The target is a SnoaL-like domain-containing protein.

Target sequence: MTFDDINKALIDLLEDGKSDTFVSMMSEDFEMLSIHKSSVGAKGKNREEAIEMMNKLETIADADVKCQIQTPDVIVVTHNSVDGEITLAANQIKDGKINKCVYFRGPK

Starting minibinder sequence: MSELELILRGLQGVVKMLFEMGASPEATLVVVSMIIDMIYPGDEEQRRVMKAVARRLIERAERGEKDEPSPEDIERVEEFARKRGLR

Modelled complex:
């Protein structure tokens, strides 16, 4: 699993509204965690809840996916979000799949 | 540049971006701590050392200091690696 794989999956999701590529990269026990700017608790989603969320996302014109950290086990990216926001997402890689995604969303 | 230094520079960039995106120091520490947990899942001592360095990166960012790890931060993690026979 490399940044190029995640970049393609995020472009499919965010620009084309197609979650299939990203879903194919998620582990069976995948979890997603949203961190609030005040840190008043993390909100978790399991694999099925994360897929539901992804299928409801509005598309954007330009995902502008950038790699911030890449190790064999962790890929941290930033990308554009709806409403002029940006997302920072840390993806844990386990057995060639994304096992956990921790993300924070805020203004540019 | 060592692998540890590359990771520290990446974490510094993440701290800066989170602050620019409106994260509190507490939220920034949570995100960065989780990234460290992902990088070092089987090494509690490495996680502890890296989280201590992350706290200093956050404190310096709060004060508007440089966007790079200090020489002291780099030496701290490298000294820890030497004591354990790591690089």
């Amino acid at each position: 699993m490399t940044f190029d794989d995640i970049n393609k999956a995020l472009i499919d999701l965010l620009e084309d509204g197609k979650s299939d590529t990203f879903v194919s990269m998620m582990s069976e026990d995948f979890e997603m965690l949203s961190i609030h700017k005040s840190s008043v608790g993390a909100k978790g989603k399991n694999r099925e809840e994360a897929i539901e969320m992804m299928n409801k996302l509005e598309t954007i014109a330009d995902a502008d996916v950038k790699c911030q950290i890449q190790t064999p086990d962790v890929i941290v990216v930033t990308h554009n979000s709806v409403d002029g926001e940006i997302t920072l997402a840390a993806n844990q890689i386990k057995d060639g799949k994304i096992n956990k995604c921790v993300y924070f969303r805020g203004p540019k | 540049m060592s692998e540890l230094e590359l990771i520290l520079r990446g974490l510094q960039g993440v701290v800066k971006m989170l602050f620019e995106m409106g994260a509190s120091p507490e939220a920034t520490l949570v995100v960065v701590s989780m990234i460290i947990d992902m990088i070092y899942p089987g090494d509690e001592e490495q996680r502890r050392v890296m989280k201590a360095v992350a706290r200093r990166l956050i404190e310096r960012a709060e004060r508007g200091e440089k966007d790079e790890p200090s020489p002291e931060d780099i030496e701290r993690v490298e000294e820890f690696a030497r004591k354990r026979g790591l690089r």

Every structure here, and every gain, loss or tie in binding, is computed rather than measured.

## Mutant 1: Val30Glu

Q: Val30, in the binder's second helix, rests against the target's Ile35. If Val30Glu were the only difference from the starting design, would predicted binding remain the same?

A: Yes, about the same. Glutamate keeps that contact and adds a hydrogen bond to target Ser39. The cost of taking a charged group partly out of water may offset the new bond. The starting design remains the running best.

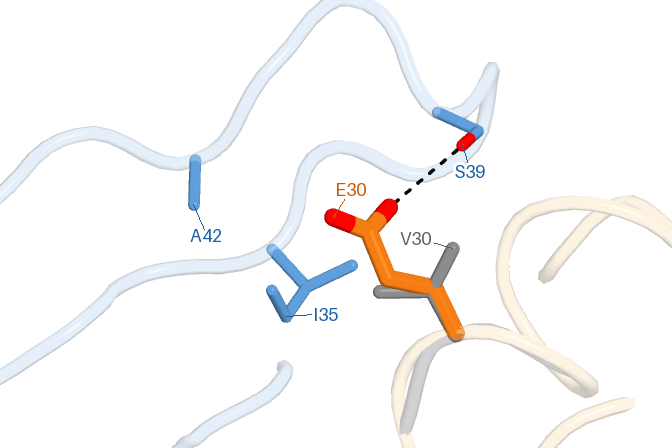
Val30Glu beside target Ile35, Ser39 and Ala42, with the old side chain in gray, the new one in orange and target residues in blue. Here and below, any dashes link polar atoms that lie close in one sampled model; some don't hold up in repeat predictions, and the text doesn't count them.

## Mutant 2: Gly10Lys/Ile39Leu

Q: The binder's Gly10, in helix 1, only grazes target Gln68 and Ile69, while its Ile39, in helix 2, meets target Val74. Is the Gly10Lys/Ile39Leu mutant predicted to bind worse?

A: No, better. Lys10 lies against target Ile69, and Leu39 reaches target Thr71 as well as Val74, although binder Val14 loses contact with Ile69. Both new residues favor helices more than their predecessors, which may help alongside the added packing. Neither can take the credit alone, and both carry forward in the new running best.

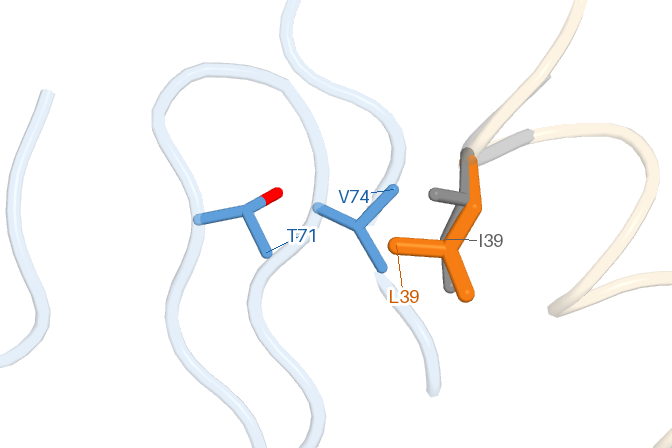
Ile39Leu with target Thr71 and Val74.

## Mutant 3: Leu39Tyr

Q: The binder's Leu39 now sits against target Thr71 and Val74. In terms of modelled binding, is Leu39Tyr an improvement or a regression over the running best?

A: A regression. Tyrosine touches the same pair, but binder Met34 loses target Ile35, and the binder's own Ile35 loses target Val76. The larger ring may nudge helix 2 out of its close fit against the target's strands.

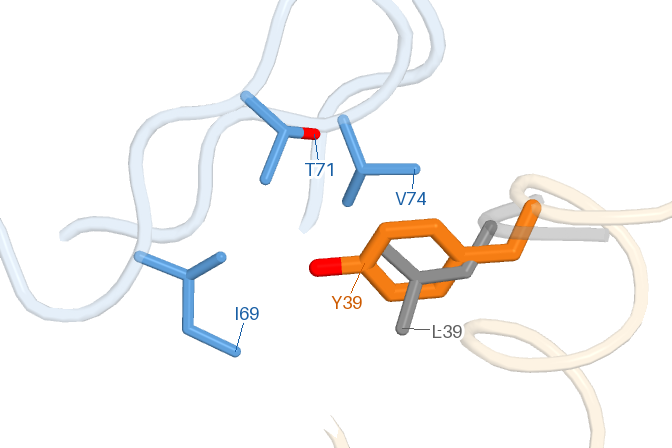
Leu39Tyr with target Ile69, Thr71 and Val74.

## Mutant 4: Ala23Gly/Met38Arg

Q: Ala23, in a binder loop, touches target Phe104. Met38, in helix 2, nestles among target Val74, Ala90, Gln92, Lys100 and Val102. Does Ala23Gly/Met38Arg do anything to predicted binding at all?

A: Yes, it weakens it greatly, and the mutant cannot be placed reliably on the target. Arginine would bring a positive charge into a partly nonpolar site beside target Lys100, while glycine removes a methyl group and may loosen the loop. Either or both could be responsible.

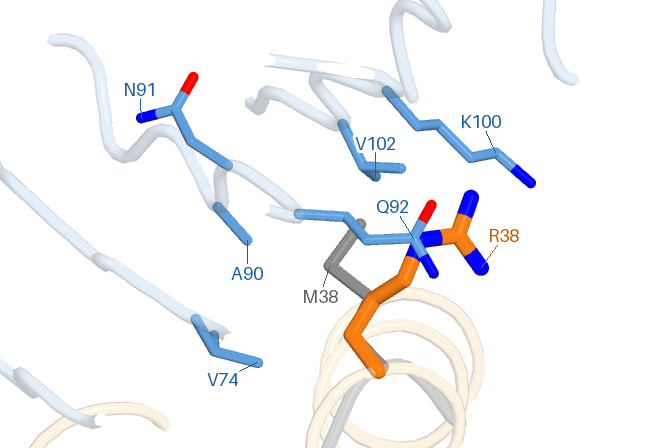
Met38Arg, laid onto the earlier design's pose, among target Val74, Ala90, Gln92, Lys100 and Val102.

## Mutant 5: Leu18Ile/Val30Pro

Q: Binder Leu18, in helix 1, contacts target Leu88 and Phe104, and binder Val30 contacts target Ile35. Would swapping the running best for Leu18Ile/Val30Pro improve expected binding?

A: No, it is a large setback. Ile18 keeps only Phe104, and Pro30 hardly reaches target Ile35. Some contacts appear elsewhere, but binder Met17 leaves target Leu88, and binder Ser24 loses its hydrogen bonds to target Lys37. Proline lacks the backbone NH that helices rely on and may distort helix 2, though the replacement at 18 could also contribute.

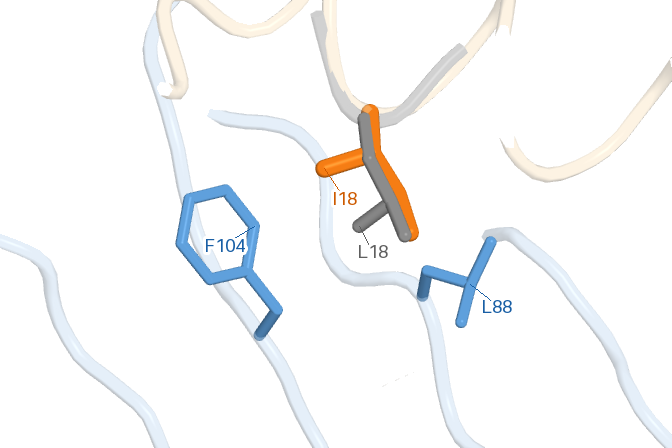
Leu18Ile with target Leu88 and Phe104.

## Mutant 6: Val31Ile

Q: Val31, in the binder's helix 2, also leans on target Ile35. Does Val31Ile give the target a stronger predicted partner than the running best?

A: No, an equivalent one. Isoleucine keeps the contact and extends to target Phe104. There seems to be room for an extra methyl group but little reward for it, so Val31 stays.

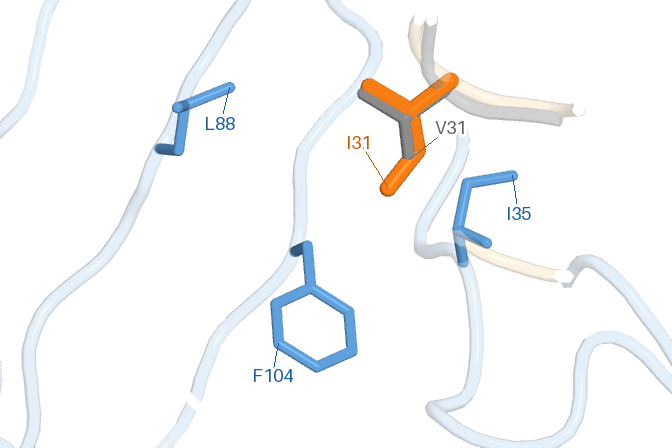
Val31Ile with target Ile35, Leu88 and Phe104.

## Mutant 7: Lys10Ala/Leu57Met

Q: Binder Lys10 touches target Ile69, while Leu57, in helix 3, has no lasting contact with the target. If Lys10Ala/Leu57Met were the only difference from the running best, would computed binding remain the same?

A: Yes, roughly, and neither replacement is kept. Ala10 still meets Ile69, Met57 stays off the interface, and binder Leu39 loses target Thr71. Unless the replacements offset each other, lysine's charge and length appear dispensable here.

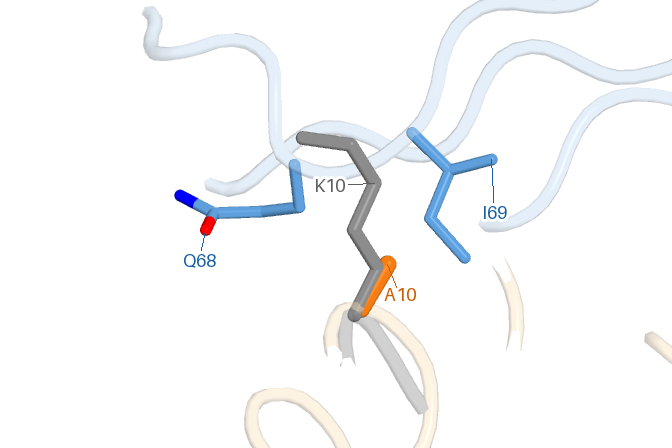
Lys10Ala with target Gln68 and Ile69.

## Mutant 8: Met38Ile

Q: The binder's Met38 spans target Val74, Ala90, Gln92, Lys100 and Val102. Is the Met38Ile mutant expected to bind worse?

A: Yes, worse. Isoleucine holds Val74 and Gln92 and picks up target Asp73, but no longer reaches Ala90, Lys100 or Val102. Binder Met34 also loses target Ile35. Being hydrophobic is apparently not enough: methionine's long, flexible chain probably fits where a shorter, branched one cannot.

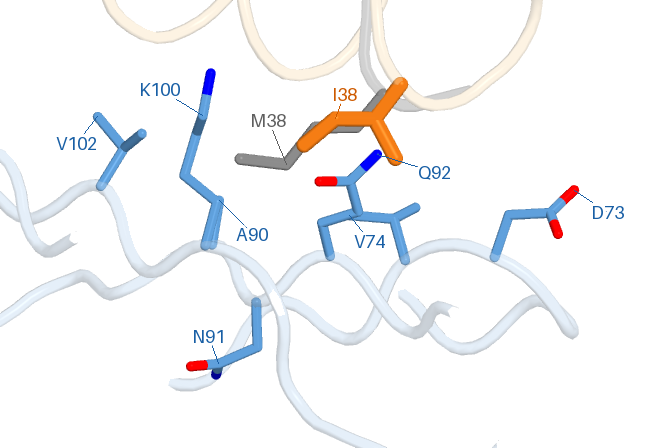
Met38Ile among target Asp73, Val74, Ala90, Gln92, Lys100 and Val102.

## Mutant 9: Glu20Asp

Q: Glu20, in the binder's helix 1, just brushes target Pro107. For predicted binding, is Glu20Asp an improvement or a regression?

A: Neither, it performs on par and is set aside. Aspartate brushes the same proline, and elsewhere binder Leu39 slips off target Thr71. Shortening a side chain at the rim while keeping its charge probably changes little that the target can sense.

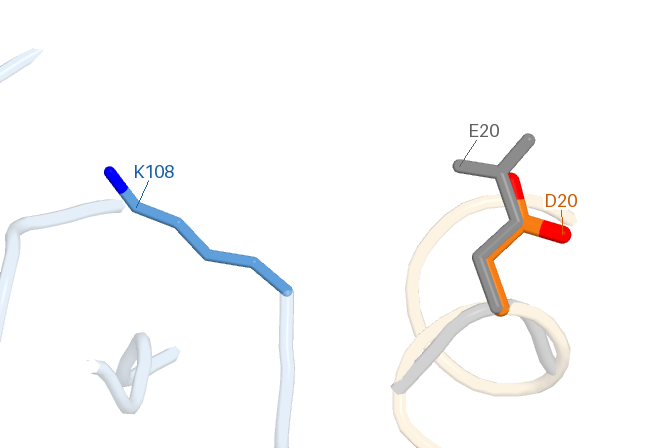
Glu20Asp near target Lys108.

## Mutant 10: Ala27Glu/Leu39Tyr

Q: In the binder's helix 2, Ala27 meets target Lys37 and Ser39, and Leu39 meets target Thr71 and Val74. Does Ala27Glu/Leu39Tyr have any effect on modelled binding?

A: Yes, it weakens it. Glu27 contacts target Ile35, His36, Lys37 and Phe104 and hydrogen bonds to the Lys37 backbone, while Tyr39 keeps leucine's partners. However, binder Ser24 loses its own bonds to Lys37, and binder Met34 loses target Ile35. Leu39Tyr is already unfavorable alone, so glutamate may not be at fault, but its new contacts do not rescue the pair.

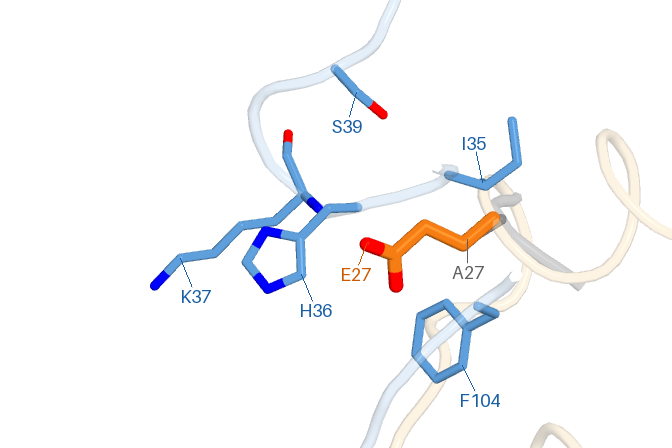
Ala27Glu with target Ile35, His36, Lys37, Ser39 and Phe104.

## Mutant 11: Met17Ile/Ser24Thr

Q: Binder Met17, in helix 1, touches target Gln68 and Leu88, and Ser24, in the following loop, hydrogen bonds to the backbone of target Lys37. Would switching to Met17Ile/Ser24Thr improve predicted binding?

A: No, it is a lateral change, and the running best stands. Ile17 adds target Thr78, and Thr24 preserves the hydrogen bonds. Binder Val14 regains target Ile69 as binder Leu39 loses target Thr71. The tie plausibly reflects conserved chemistry, with a nonpolar side chain at 17 and a hydroxyl at 24.

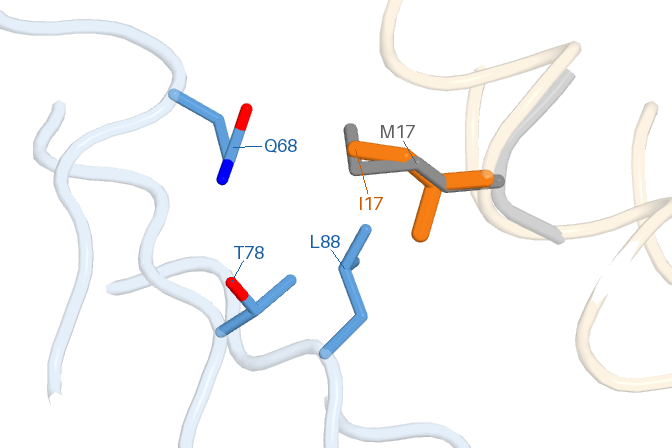
Met17Ile with target Gln68, Thr78 and Leu88.

## Mutant 12: Ala23Met/Leu39Val

Q: The binder's loop residue Ala23 sits against target Phe104, and its Leu39 against target Thr71 and Val74. Is Ala23Met/Leu39Val expected to give the target a stronger partner?

A: No, a far weaker one. No dependable bound arrangement emerges, so there are no contacts to explain the drop. Methionine might crowd Phe104, and valine is shorter and less suited to a helix than leucine, but their effects cannot be separated.

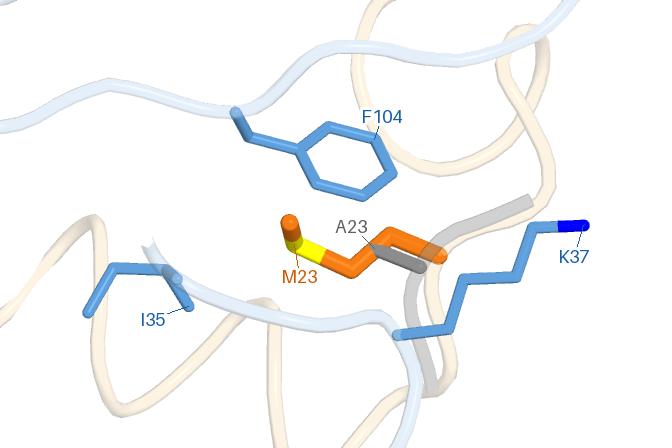
Ala23Met with target Ile35, Lys37 and Phe104.

## Mutant 13: Glu5Gly

Q: Glu5, early in the binder's helix 1, makes no persistent contact with the target. With Glu5Gly as the only difference, would predicted binding remain the same?

A: No, it would increase, and this mutant becomes the running best. Gly5 does not engage the target either, and the only contact change is that binder Met38 loses target Val74. The contacts do not explain this gain.

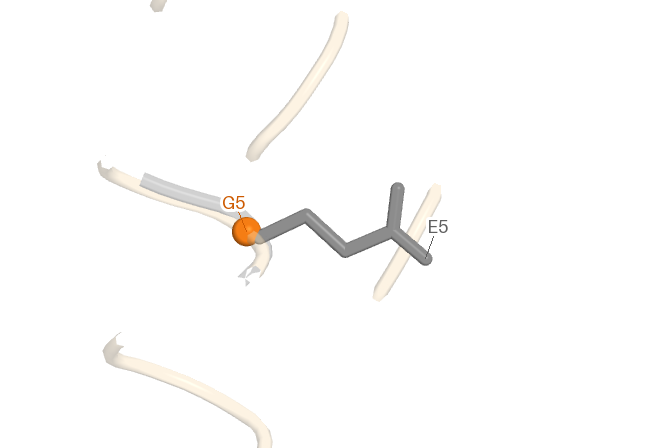
Glu5Gly, with no target residue close enough to be drawn.

## Mutant 14: Val14Ile

Q: In the new running best, Val14 of helix 1 rests on target Leu88. Is the Val14Ile mutant predicted to bind worse?

A: No, about equally. Isoleucine keeps Leu88 and adds target Gln68 and Ile69, but binder Met21 loses its contact with Leu88. The packing seems to be redistributed without a net benefit, and Val14 stays.

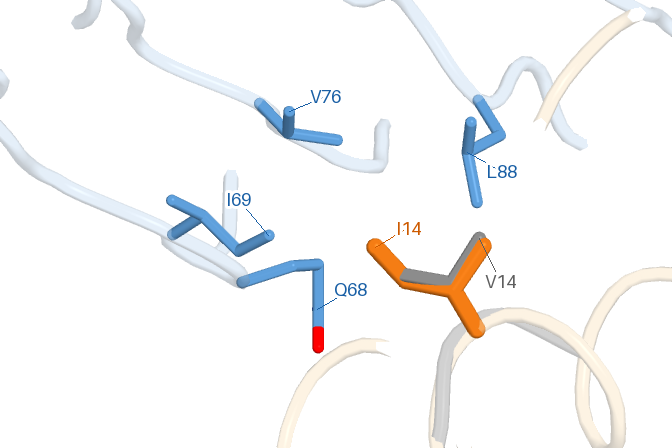
Val14Ile with target Gln68, Ile69, Val76 and Leu88.

## Mutant 15: Leu11Trp

Q: Leu11, in the binder's helix 1, only skims target Ile69 in the running best. In computed binding, is Leu11Trp an improvement or a regression?

A: A large regression. Tryptophan still only skims Ile69. Binder Met38 regains target Val74, but binder Val14 loses target Leu88, and binder Ala27 loses target Ser39. These scattered changes suggest that the bulky ring disturbs how the helices sit.

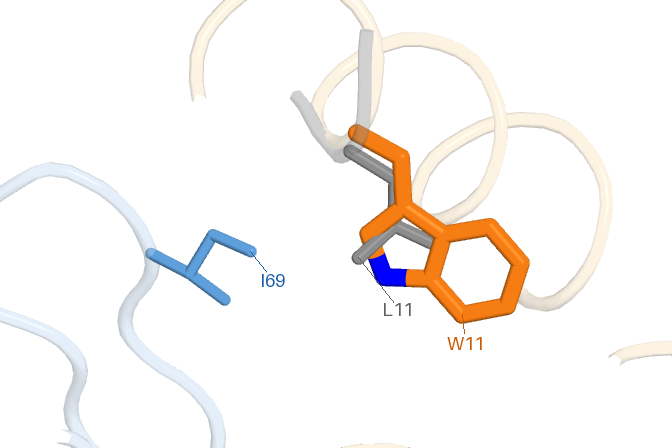
Leu11Trp beside target Ile69.

## Mutant 16: Leu11Met

Q: Binder Leu11 is still in place, making its glancing contact with target Ile69. Does Leu11Met do anything to predicted binding?

A: Not really, it is neutral and is not carried forward. Methionine touches Ile69 just as lightly, and the other contacts hold. A flexible side chain near leucine's size probably fits where tryptophan is too large.

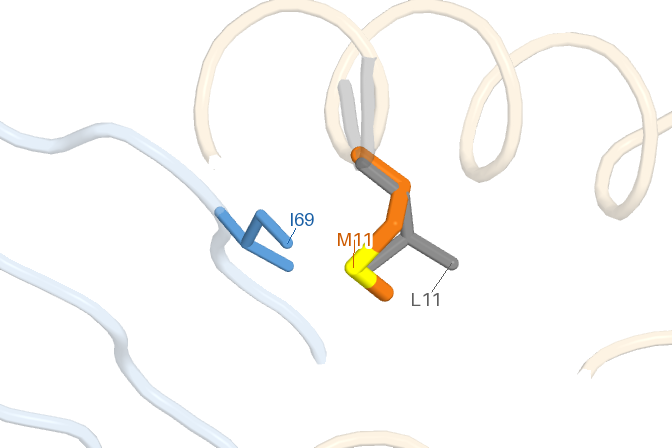
Leu11Met beside target Ile69.

## The overall best design

The best design is mutant 13, which carries Glu5Gly/Gly10Lys/Ile39Leu. It is predicted to bind far better than the starting design, and its interface is modelled with confidence.

Final sequence: MSELGLILRKLQGVVKMLFEMGASPEATLVVVSMIIDMLYPGDEEQRRVMKAVARRLIERAERGEKDEPSPEDIERVEEFARKRGLR

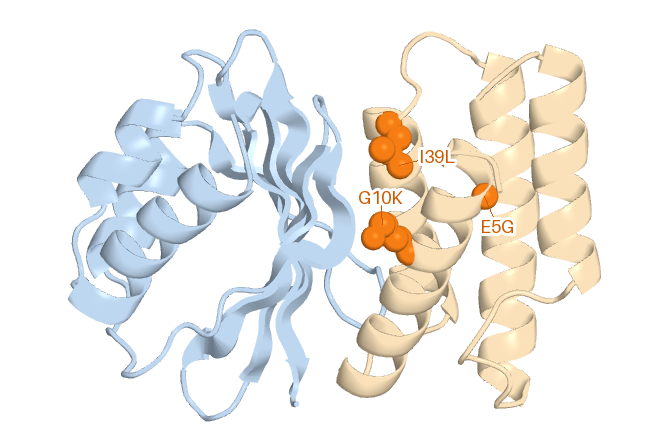
The final complex, with the target in pale blue, the binder in pale orange and the side chains that differ from the start as orange spheres.

## What this target wants

The predictions favor two helices laying nonpolar side chains across the target's strands. From helix 1, Val14, Leu18 and Met21 cover target Leu88, with the latter two also on Phe104. From helix 2, Val30, Val31 and Met34 surround target Ile35, while the binder's Ile35 covers target Val76 and Ala90. Between the helices, serine or threonine at 24 hydrogen bonds to the backbone of target Lys37.

Among the binder residues tried, the predictions prefer long, flexible methionine at 38 and leucine at 39, with lysine or alanine at 10 and leucine or methionine at 11. Glycine at 5 is favored for no evident reason. Positions 14 and 31 accept valine or isoleucine, and extra contacts there bring no computed gain.

They disfavor bulky rings at 11 and 39, and isoleucine at 38. Arginine at 38, proline at 30, isoleucine at 18, valine at 39, and glycine or methionine in place of Ala23 also call for caution, though each appears only in a poorly performing pair.